Recognition of the bleomycin resistance protein by a designed minibinder

The only tryptophan in the target, a bleomycin resistance protein, sat in a loop next to a proline, on a surface where arginines mingled with nonpolar side chains. A minibinder of 63 residues was edited against this protein.

Target sequence: MSTHRNLTDQTIPILPSRSIAQTLAFYRRLGFEGDAHPHDAGYAIVRRGDVELHFFAHPDLDPAACYAGCYLRVGDVDGIYAAMQVAALPQRGIPRIDPVRDKPWGMREFAIVDESGNLLRIGQVTADD

Starting binder: RKYTAEELVEIVKKEEPIKEELKDRKVVSYEVKGNQVTLHLDDGAKLIAYIRDGKIIDYNLYG

Modelled complex:
């Protein structure tokens, strides 16, 4: 058994989930691995490479009214976008995948909206300023 | 230095990634509150953009 230990400070988003089981299945389609917490079935932990996300059960959440989200700064946004295309998410509605584009704030970025309405912005700093 | 609501809406509509987002959609109405521009789209979605000094500093698609 190996334990990953990061010697730098990190931030880990804790996001609401309408269904922990459905959220685990959704994020596994995006290449995350994870499970519910062994002592709390209403809490999930998923990882994809160095990215870690937690989810807390909120079964009454209305996805259209969800304000939660996070920004994932990544080293290879195009590679991650291509890998996540395998999930065949729609381009409109909830859930969805928005197309990767160069943004006016210096990022190449796309977005995932998950089934609970969480907005994951996934971006890489562009070299051309 | 100060932009009218109509000028802010045009700045948003002309931004290249936004033009691509709106390619197959119609803007049915808009709201401007300070530096926030909201474009209501014909499929029920909203594009919300923030502008400072004539430049878009953030936007995303909601709904």

All structures were computed, and each effect came from comparing predicted interfaces, with nothing measured. Each step edited the best design so far, called the parent sequence.

Step 1. Variant D43S/I56V had lower predicted affinity for the target than the parent sequence. It removed a charge from a binder loop and shortened a side chain in the fourth strand. Neither design could be placed reliably on the target, so no contact explained the difference, and the edits were dropped.

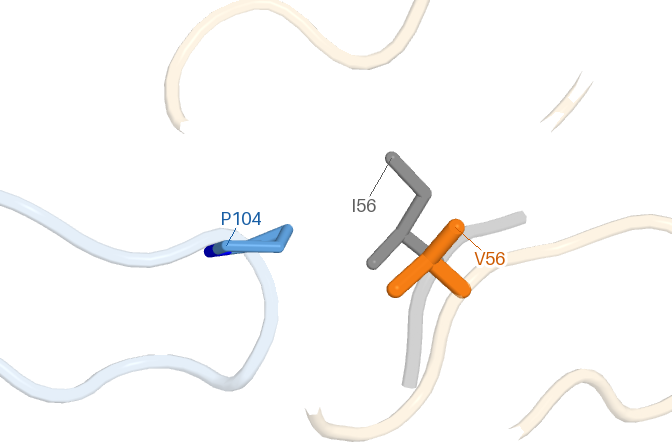
The I56V edit is shown with target Pro104, with the old side chain gray, the new one orange and the target residue blue. Dashes in these pictures mark polar contacts in a single prediction; the description keeps to bonds found in a majority of the models.

Step 2. With Y62R, the binder was predicted to grip the target better, and the edit was kept. A well-defined complex now emerged, in which Arg62, on the binder's fourth strand, hydrogen-bonded to the backbone of target Cys66, Tyr67 and Ala68 and lay against Tyr67 and Leu119. Arginine can donate hydrogen bonds in several directions, which probably suited this loop better than the single hydroxyl of tyrosine.

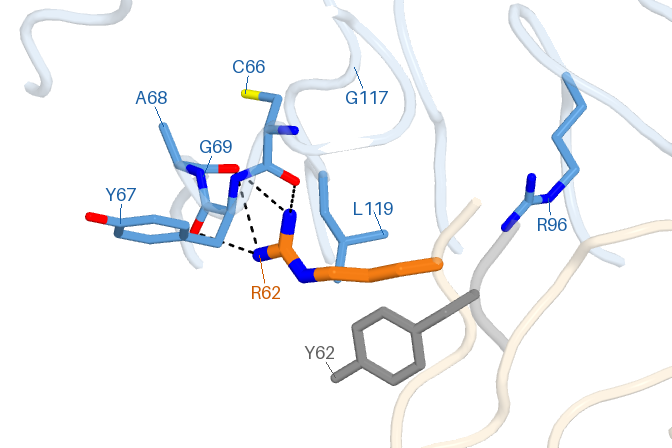
The Y62R edit is shown with target Cys66, Tyr67, Ala68 and Leu119.

Step 3. Modelled binding with D24P worsened, so Asp24 stayed. This binder loop residue had made a backbone hydrogen bond to target Arg92, which proline only grazed, and binder Glu20 also lost contact with target Arg101. Proline lacks an amide hydrogen and restricts the main chain, either of which could have cost the bond.

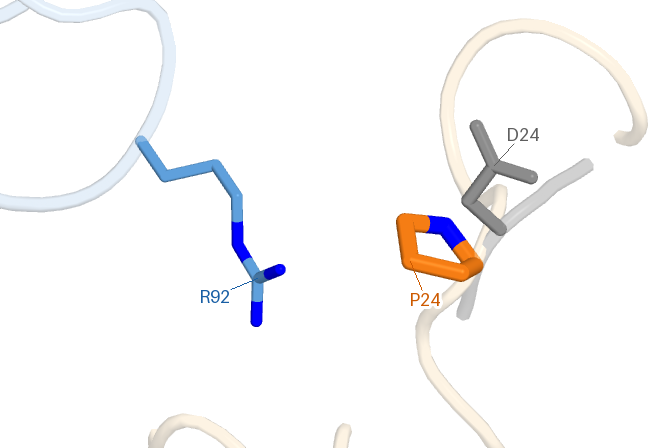
The D24P edit is shown with target Arg92.

Step 4. The binder with E15D roughly matched the parent sequence in predicted binding and was not adopted. Glu15, in a binder loop, had rested on target Pro104, whereas the shorter aspartate found no lasting partner. Binder Tyr59 also stopped packing against target Lys103. Two gains may have offset these losses: a salt bridge from binder Asp24 to target Arg92 and a hydrogen bond from binder Lys46 to target Tyr67.

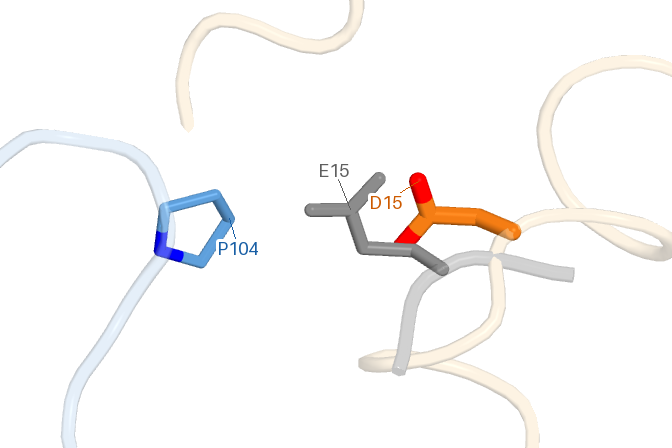
The E15D edit is shown with target Pro104.

Step 5. Variant E21D/R25Y had higher computed affinity and became the parent sequence. In the binder's second helix, Asp21 preserved the salt bridges to target Arg101 and Lys103. At loop position 25, tyrosine lay against target Arg92 as arginine had, but without bringing two positive charges together, and binder Asp42 gained a salt bridge to the same residue. Relief of repulsion was a plausible cause, although neither edit was tested alone.

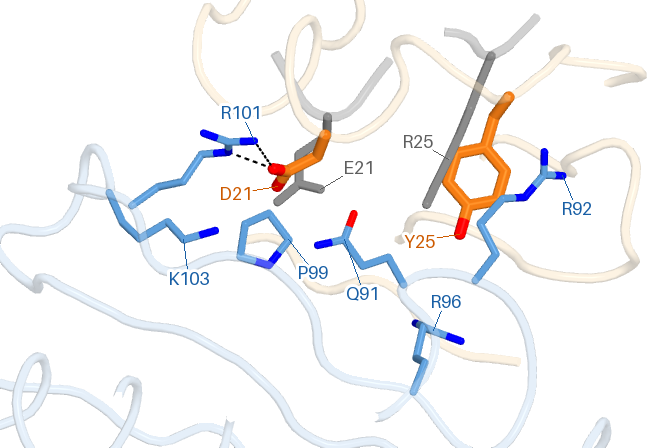
The E21D/R25Y edits are shown with target Arg92, Arg101 and Lys103.

Step 6. With D42H, the predicted grip was far worse, and the edit was rejected. Histidine in this binder loop scarcely reached target Arg92, where aspartate had formed a salt bridge, and binder Asn60 lost its contact with target Arg121. The size of the penalty suggested that a negative charge mattered here.

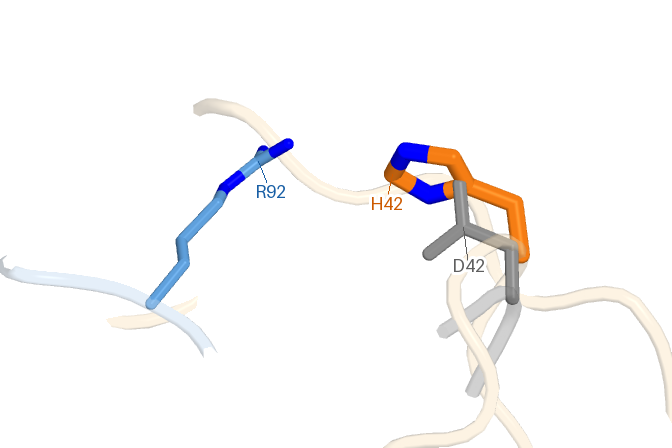
The D42H edit is shown with target Arg92.

Step 7. Predicted binding with P17S improved, and the edit was carried forward. Pro17, in the binder's second helix, had only brushed target Arg101, Asp102 and Pro104. Serine settled against Arg101, while binder Tyr59 gained contact with target Pro104. Removing the rigid ring may have let the helix sit more comfortably.

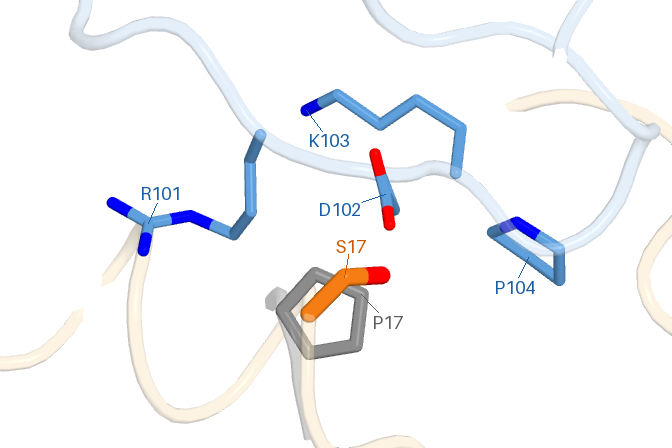
The P17S edit is shown with target Arg101, Asp102, Lys103 and Pro104.

Step 8. The binder with D42P was predicted to underperform the parent sequence and was set aside. Proline made only glancing contact with target Arg92, and the salt bridges to that arginine from both binder Asp42 and its neighbour Asp43 disappeared. As with histidine, the result pointed to a need for an acid at position 42.

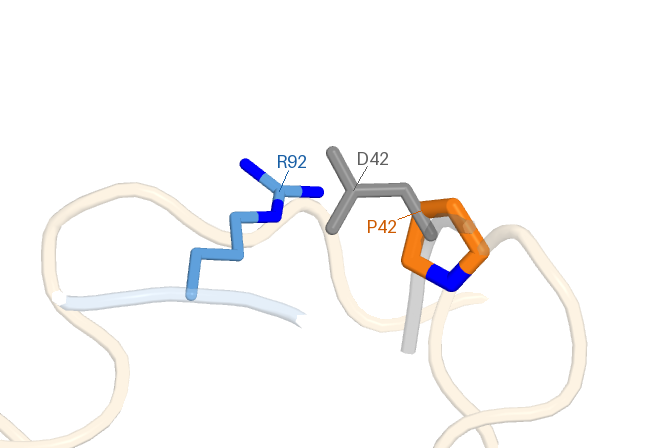
The D42P edit is shown with target Arg92.

Step 9. Variant I56A/L61V, which trimmed two side chains of the binder's fourth strand, had lower predicted affinity and was dropped. Ala56 hardly reached target Pro104, against which isoleucine had packed, and binder Tyr59 also left that proline. Val61 kept leucine's backbone hydrogen bond to target Arg96. The contacts implicated lost bulk at position 56, but the two edits were not separated.

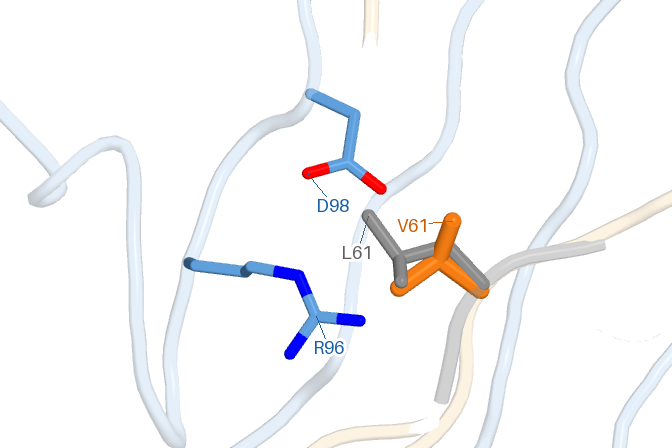
The L61V edit is shown with target Arg96 and Asp98.

Step 10. With R62F, the modelled binder held the target far less well, and arginine was retained. Phenylalanine gave up the hydrogen bonds to the backbone of target Cys66, Tyr67 and Ala68 and the packing on Tyr67 and Leu119, merely skimming Arg96. Its ring had no donor to offer the loop, and a new hydrogen bond from binder Asn60 to target Arg121 evidently did not compensate.

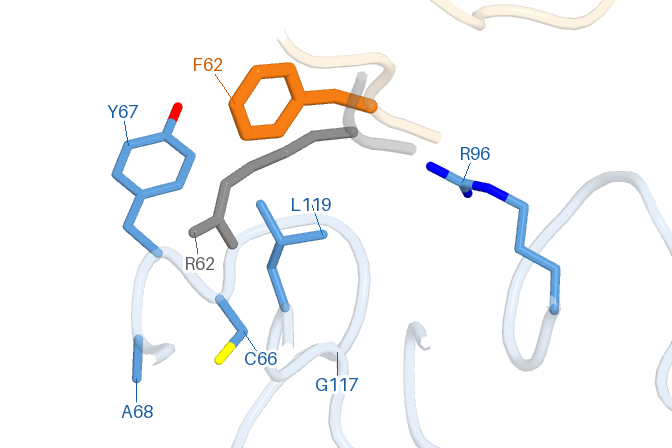
The R62F edit is shown with target Cys66, Tyr67, Ala68, Arg96 and Leu119.

Step 11. Computed binding with R62I worsened sharply, and this edit too was discarded. Isoleucine lost the same contacts and had only a marginal one with target Arg96. Since aromatic and aliphatic replacements fared alike, nonpolar bulk seemed no substitute for the reach and polar tip of arginine.

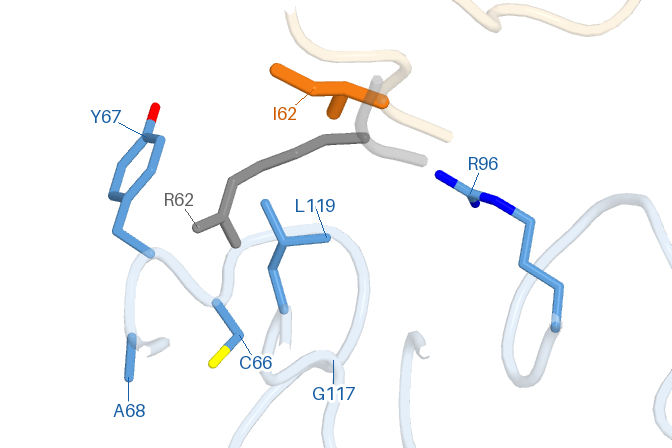
The R62I edit is shown with target Cys66, Tyr67, Ala68, Arg96 and Leu119.

Step 12. The binder with Y59N fell short of the parent sequence in predicted binding, so Tyr59 remained. From the fourth strand, this tyrosine had hydrogen-bonded to target Lys103 and spread across Lys103, Pro104 and Trp105. Of these, asparagine kept only Trp105. It added a backbone hydrogen bond to target Arg121, and binder Ile56 gained contact with Trp105, but these apparently could not replace the broad phenolic side chain.

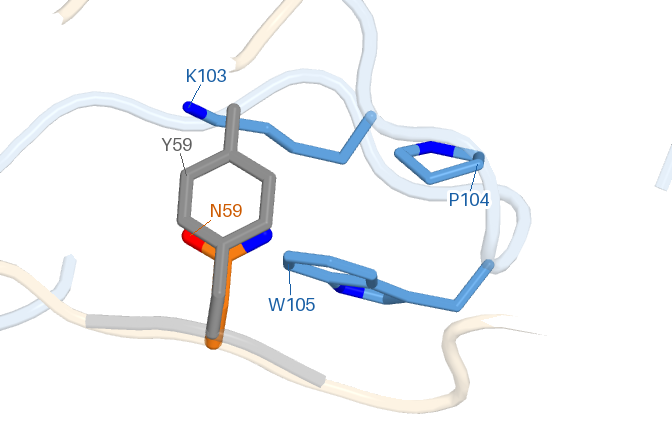
The Y59N edit is shown with target Lys103, Pro104 and Trp105.

Step 13. Variant D24Y/L61H/R62I had predicted affinity similar to that of the parent sequence, which stayed in place. Binder Ile62 again lost the arginine's contacts, but both other edited positions kept their backbone hydrogen bonds and added to them. Tyr24 lay against target Gln91 and Arg92, while His61 packed on target Arg96 and hydrogen-bonded to it and to Asp98. Elsewhere, binder Glu20 met target Pro99 and binder Tyr25 bonded to the backbone of target Gly93. Against this, binder Asp21 lost its bridge to target Arg101 and approached the like charge of Asp98, and binder Tyr59 left target Pro104. Together, D24Y and L61H made up for the large predicted cost of R62I, in unknown shares.

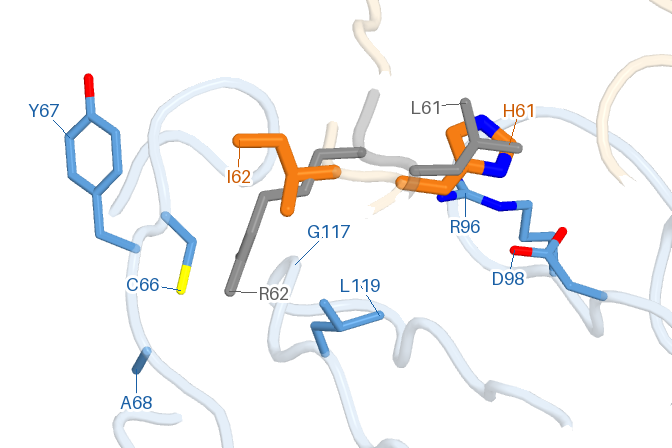
The L61H/R62I edits are shown with target Tyr67, Arg96, Asp98 and Leu119.

Step 14. With E15F/D58N/R62M, the binder was expected to grip far worse, and none of the edits was kept. Phe15 rested on target Pro104 as glutamate had, though binder Ile56 and Tyr59 withdrew from it. In the fourth strand, Asn58 reduced a salt bridge with target Arg121 to a hydrogen bond, and Met62 touched target Tyr67 without bonding to the loop backbone. Earlier steps made the loss of Arg62 a likely cause, leaving the cost of the other edits uncertain.

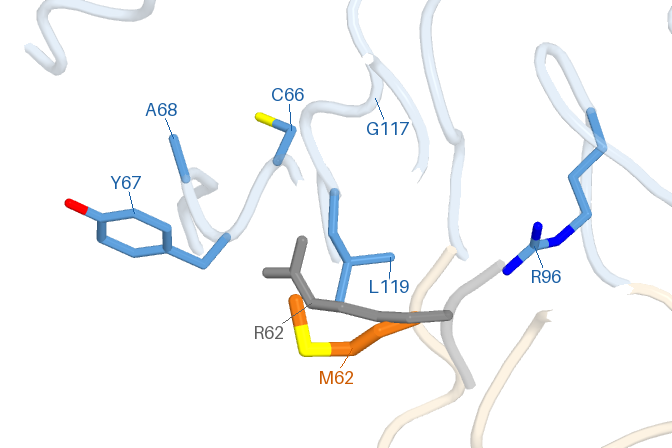
The R62M edit is shown with target Cys66, Tyr67, Ala68 and Leu119.

Step 15. Modelled binding with I18V/N60F/L61K improved, giving a new parent sequence. Binder Phe60 extended asparagine's packing on target Leu119 to include Arg121, whose flat guanidinium group is a good partner for an aromatic ring. Lys61 kept the backbone hydrogen bond to target Arg96 and, despite lying near that positive charge, formed a salt bridge with target Asp98. Position 18, in the second helix, made no persistent contact before or after. Binder Asp43 also packed against target Arg92, while binder Tyr59 lost target Pro104. The strand edits seemed the likelier contributors, but neither was isolated.

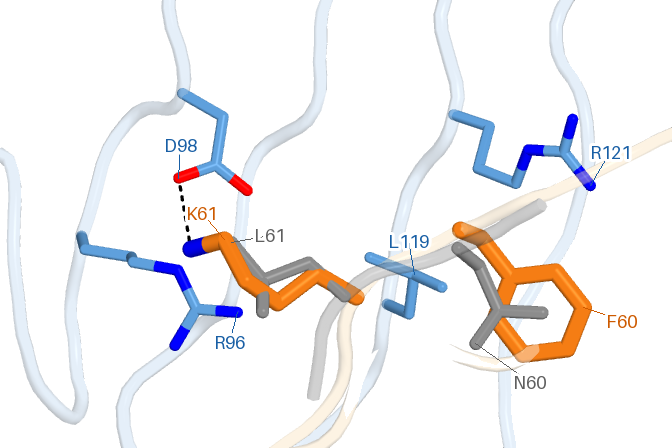
The N60F/L61K edits are shown with target Arg96, Asp98, Leu119 and Arg121.

Step 16. The binder with Y25L/I57E underperformed the parent sequence in the prediction and was dropped. Leu25 still lay against target Arg92, and strand position 57 only grazed target Trp105 with either side chain. However, binder Asp42 and Asp43 both lost their salt bridges to Arg92, and Asp43 its packing as well. The tyrosine ring may have held the arginine toward these acids, although the new charge at position 57 could also have contributed.

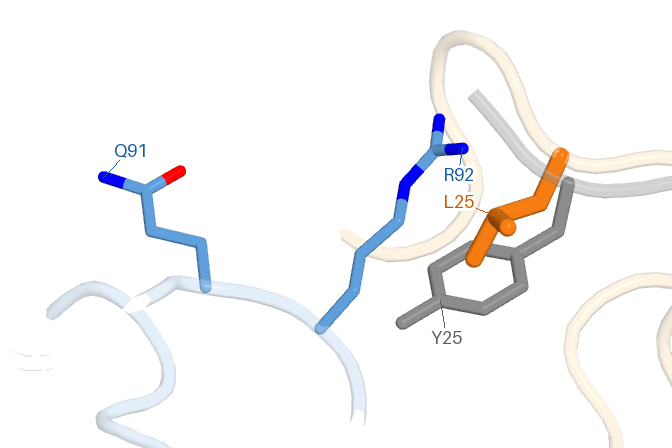
The Y25L edit is shown with target Gln91 and Arg92.

Step 17. Variant D21I/Y59F had lower computed affinity and was rejected. Binder Ile21 touched target Arg101 but could not form the salt bridges to it and Lys103. Phe59 kept the packing on target Lys103 and Trp105 but lacked the hydrogen bond to the lysine. Binder Ser17, Asp43 and Ile56 also lost packing on target Arg101, Arg92 and Pro104, respectively. Both edits took polar partners from a basic patch, and either might have been responsible.

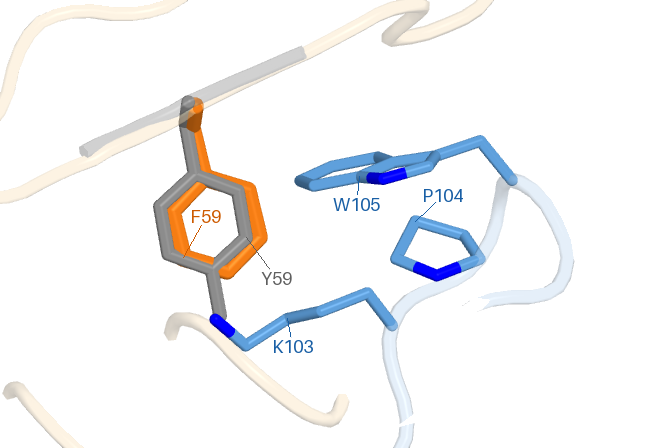
The Y59F edit is shown with target Lys103, Pro104 and Trp105.

Step 18. With E15Y, the predicted grip was worse, and Glu15 stayed. Both side chains rested on target Pro104, so the contacts did not explain the result. Since aspartate had been tolerated here, a negative charge may have helped near this basic surface.

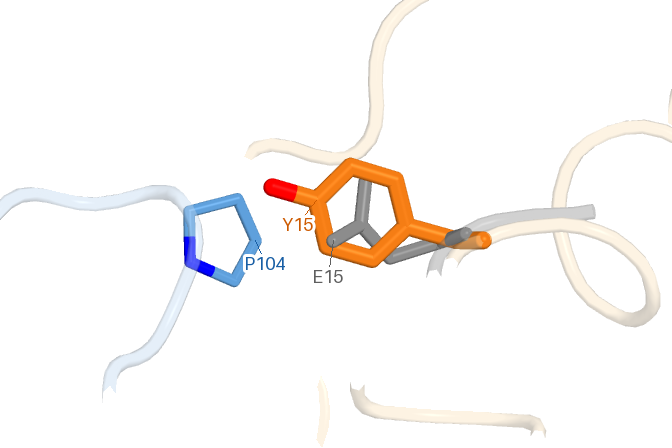
The E15Y edit is shown with target Pro104.

The best design came from step 15 and carried P17S/I18V/E21D/R25Y/N60F/L61K/Y62R. It was predicted to bind far better than the starting binder, through a confidently modelled interface.

Final binder: RKYTAEELVEIVKKEESVKEDLKDYKVVSYEVKGNQVTLHLDDGAKLIAYIRDGKIIDYFKRG

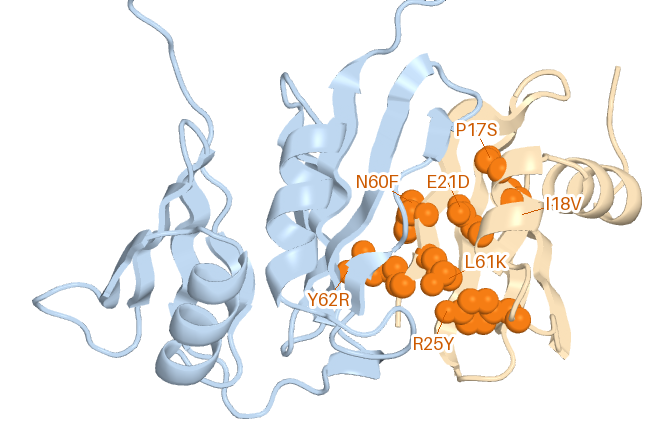
The whole final complex is shown with the target pale blue, the binder pale orange and the side chains that differ from the start as orange spheres.

The predictions favored a binder whose fourth strand carried much of the interface. The clearest preference was for arginine at position 62, bonding to the backbone of target Cys66 through Ala68, and tyrosine was preferred at 59, against target Lys103 and Trp105. Support for Ile56 on target Pro104 and Trp105, Asp58 beside target Arg121, Phe60 over target Leu119 and Arg121, and Lys61 near target Asp98 came only from combined edits. The binder's backbone at positions 61 and 63 engaged target Arg96.

Beyond the strand, the predictions favored acids facing the target's basic residues, above all binder Asp42 at target Arg92, accompanied by Asp43 and Tyr25. Binder Asp21 paired with target Arg101 and Lys103, and serine served better than proline at binder position 17. The changes to avoid in the binder were proline at 24, loss of the acid at 42, tyrosine at 15, probably a positive charge at 25, and a nonpolar residue at 62 unless new contacts elsewhere made up the loss.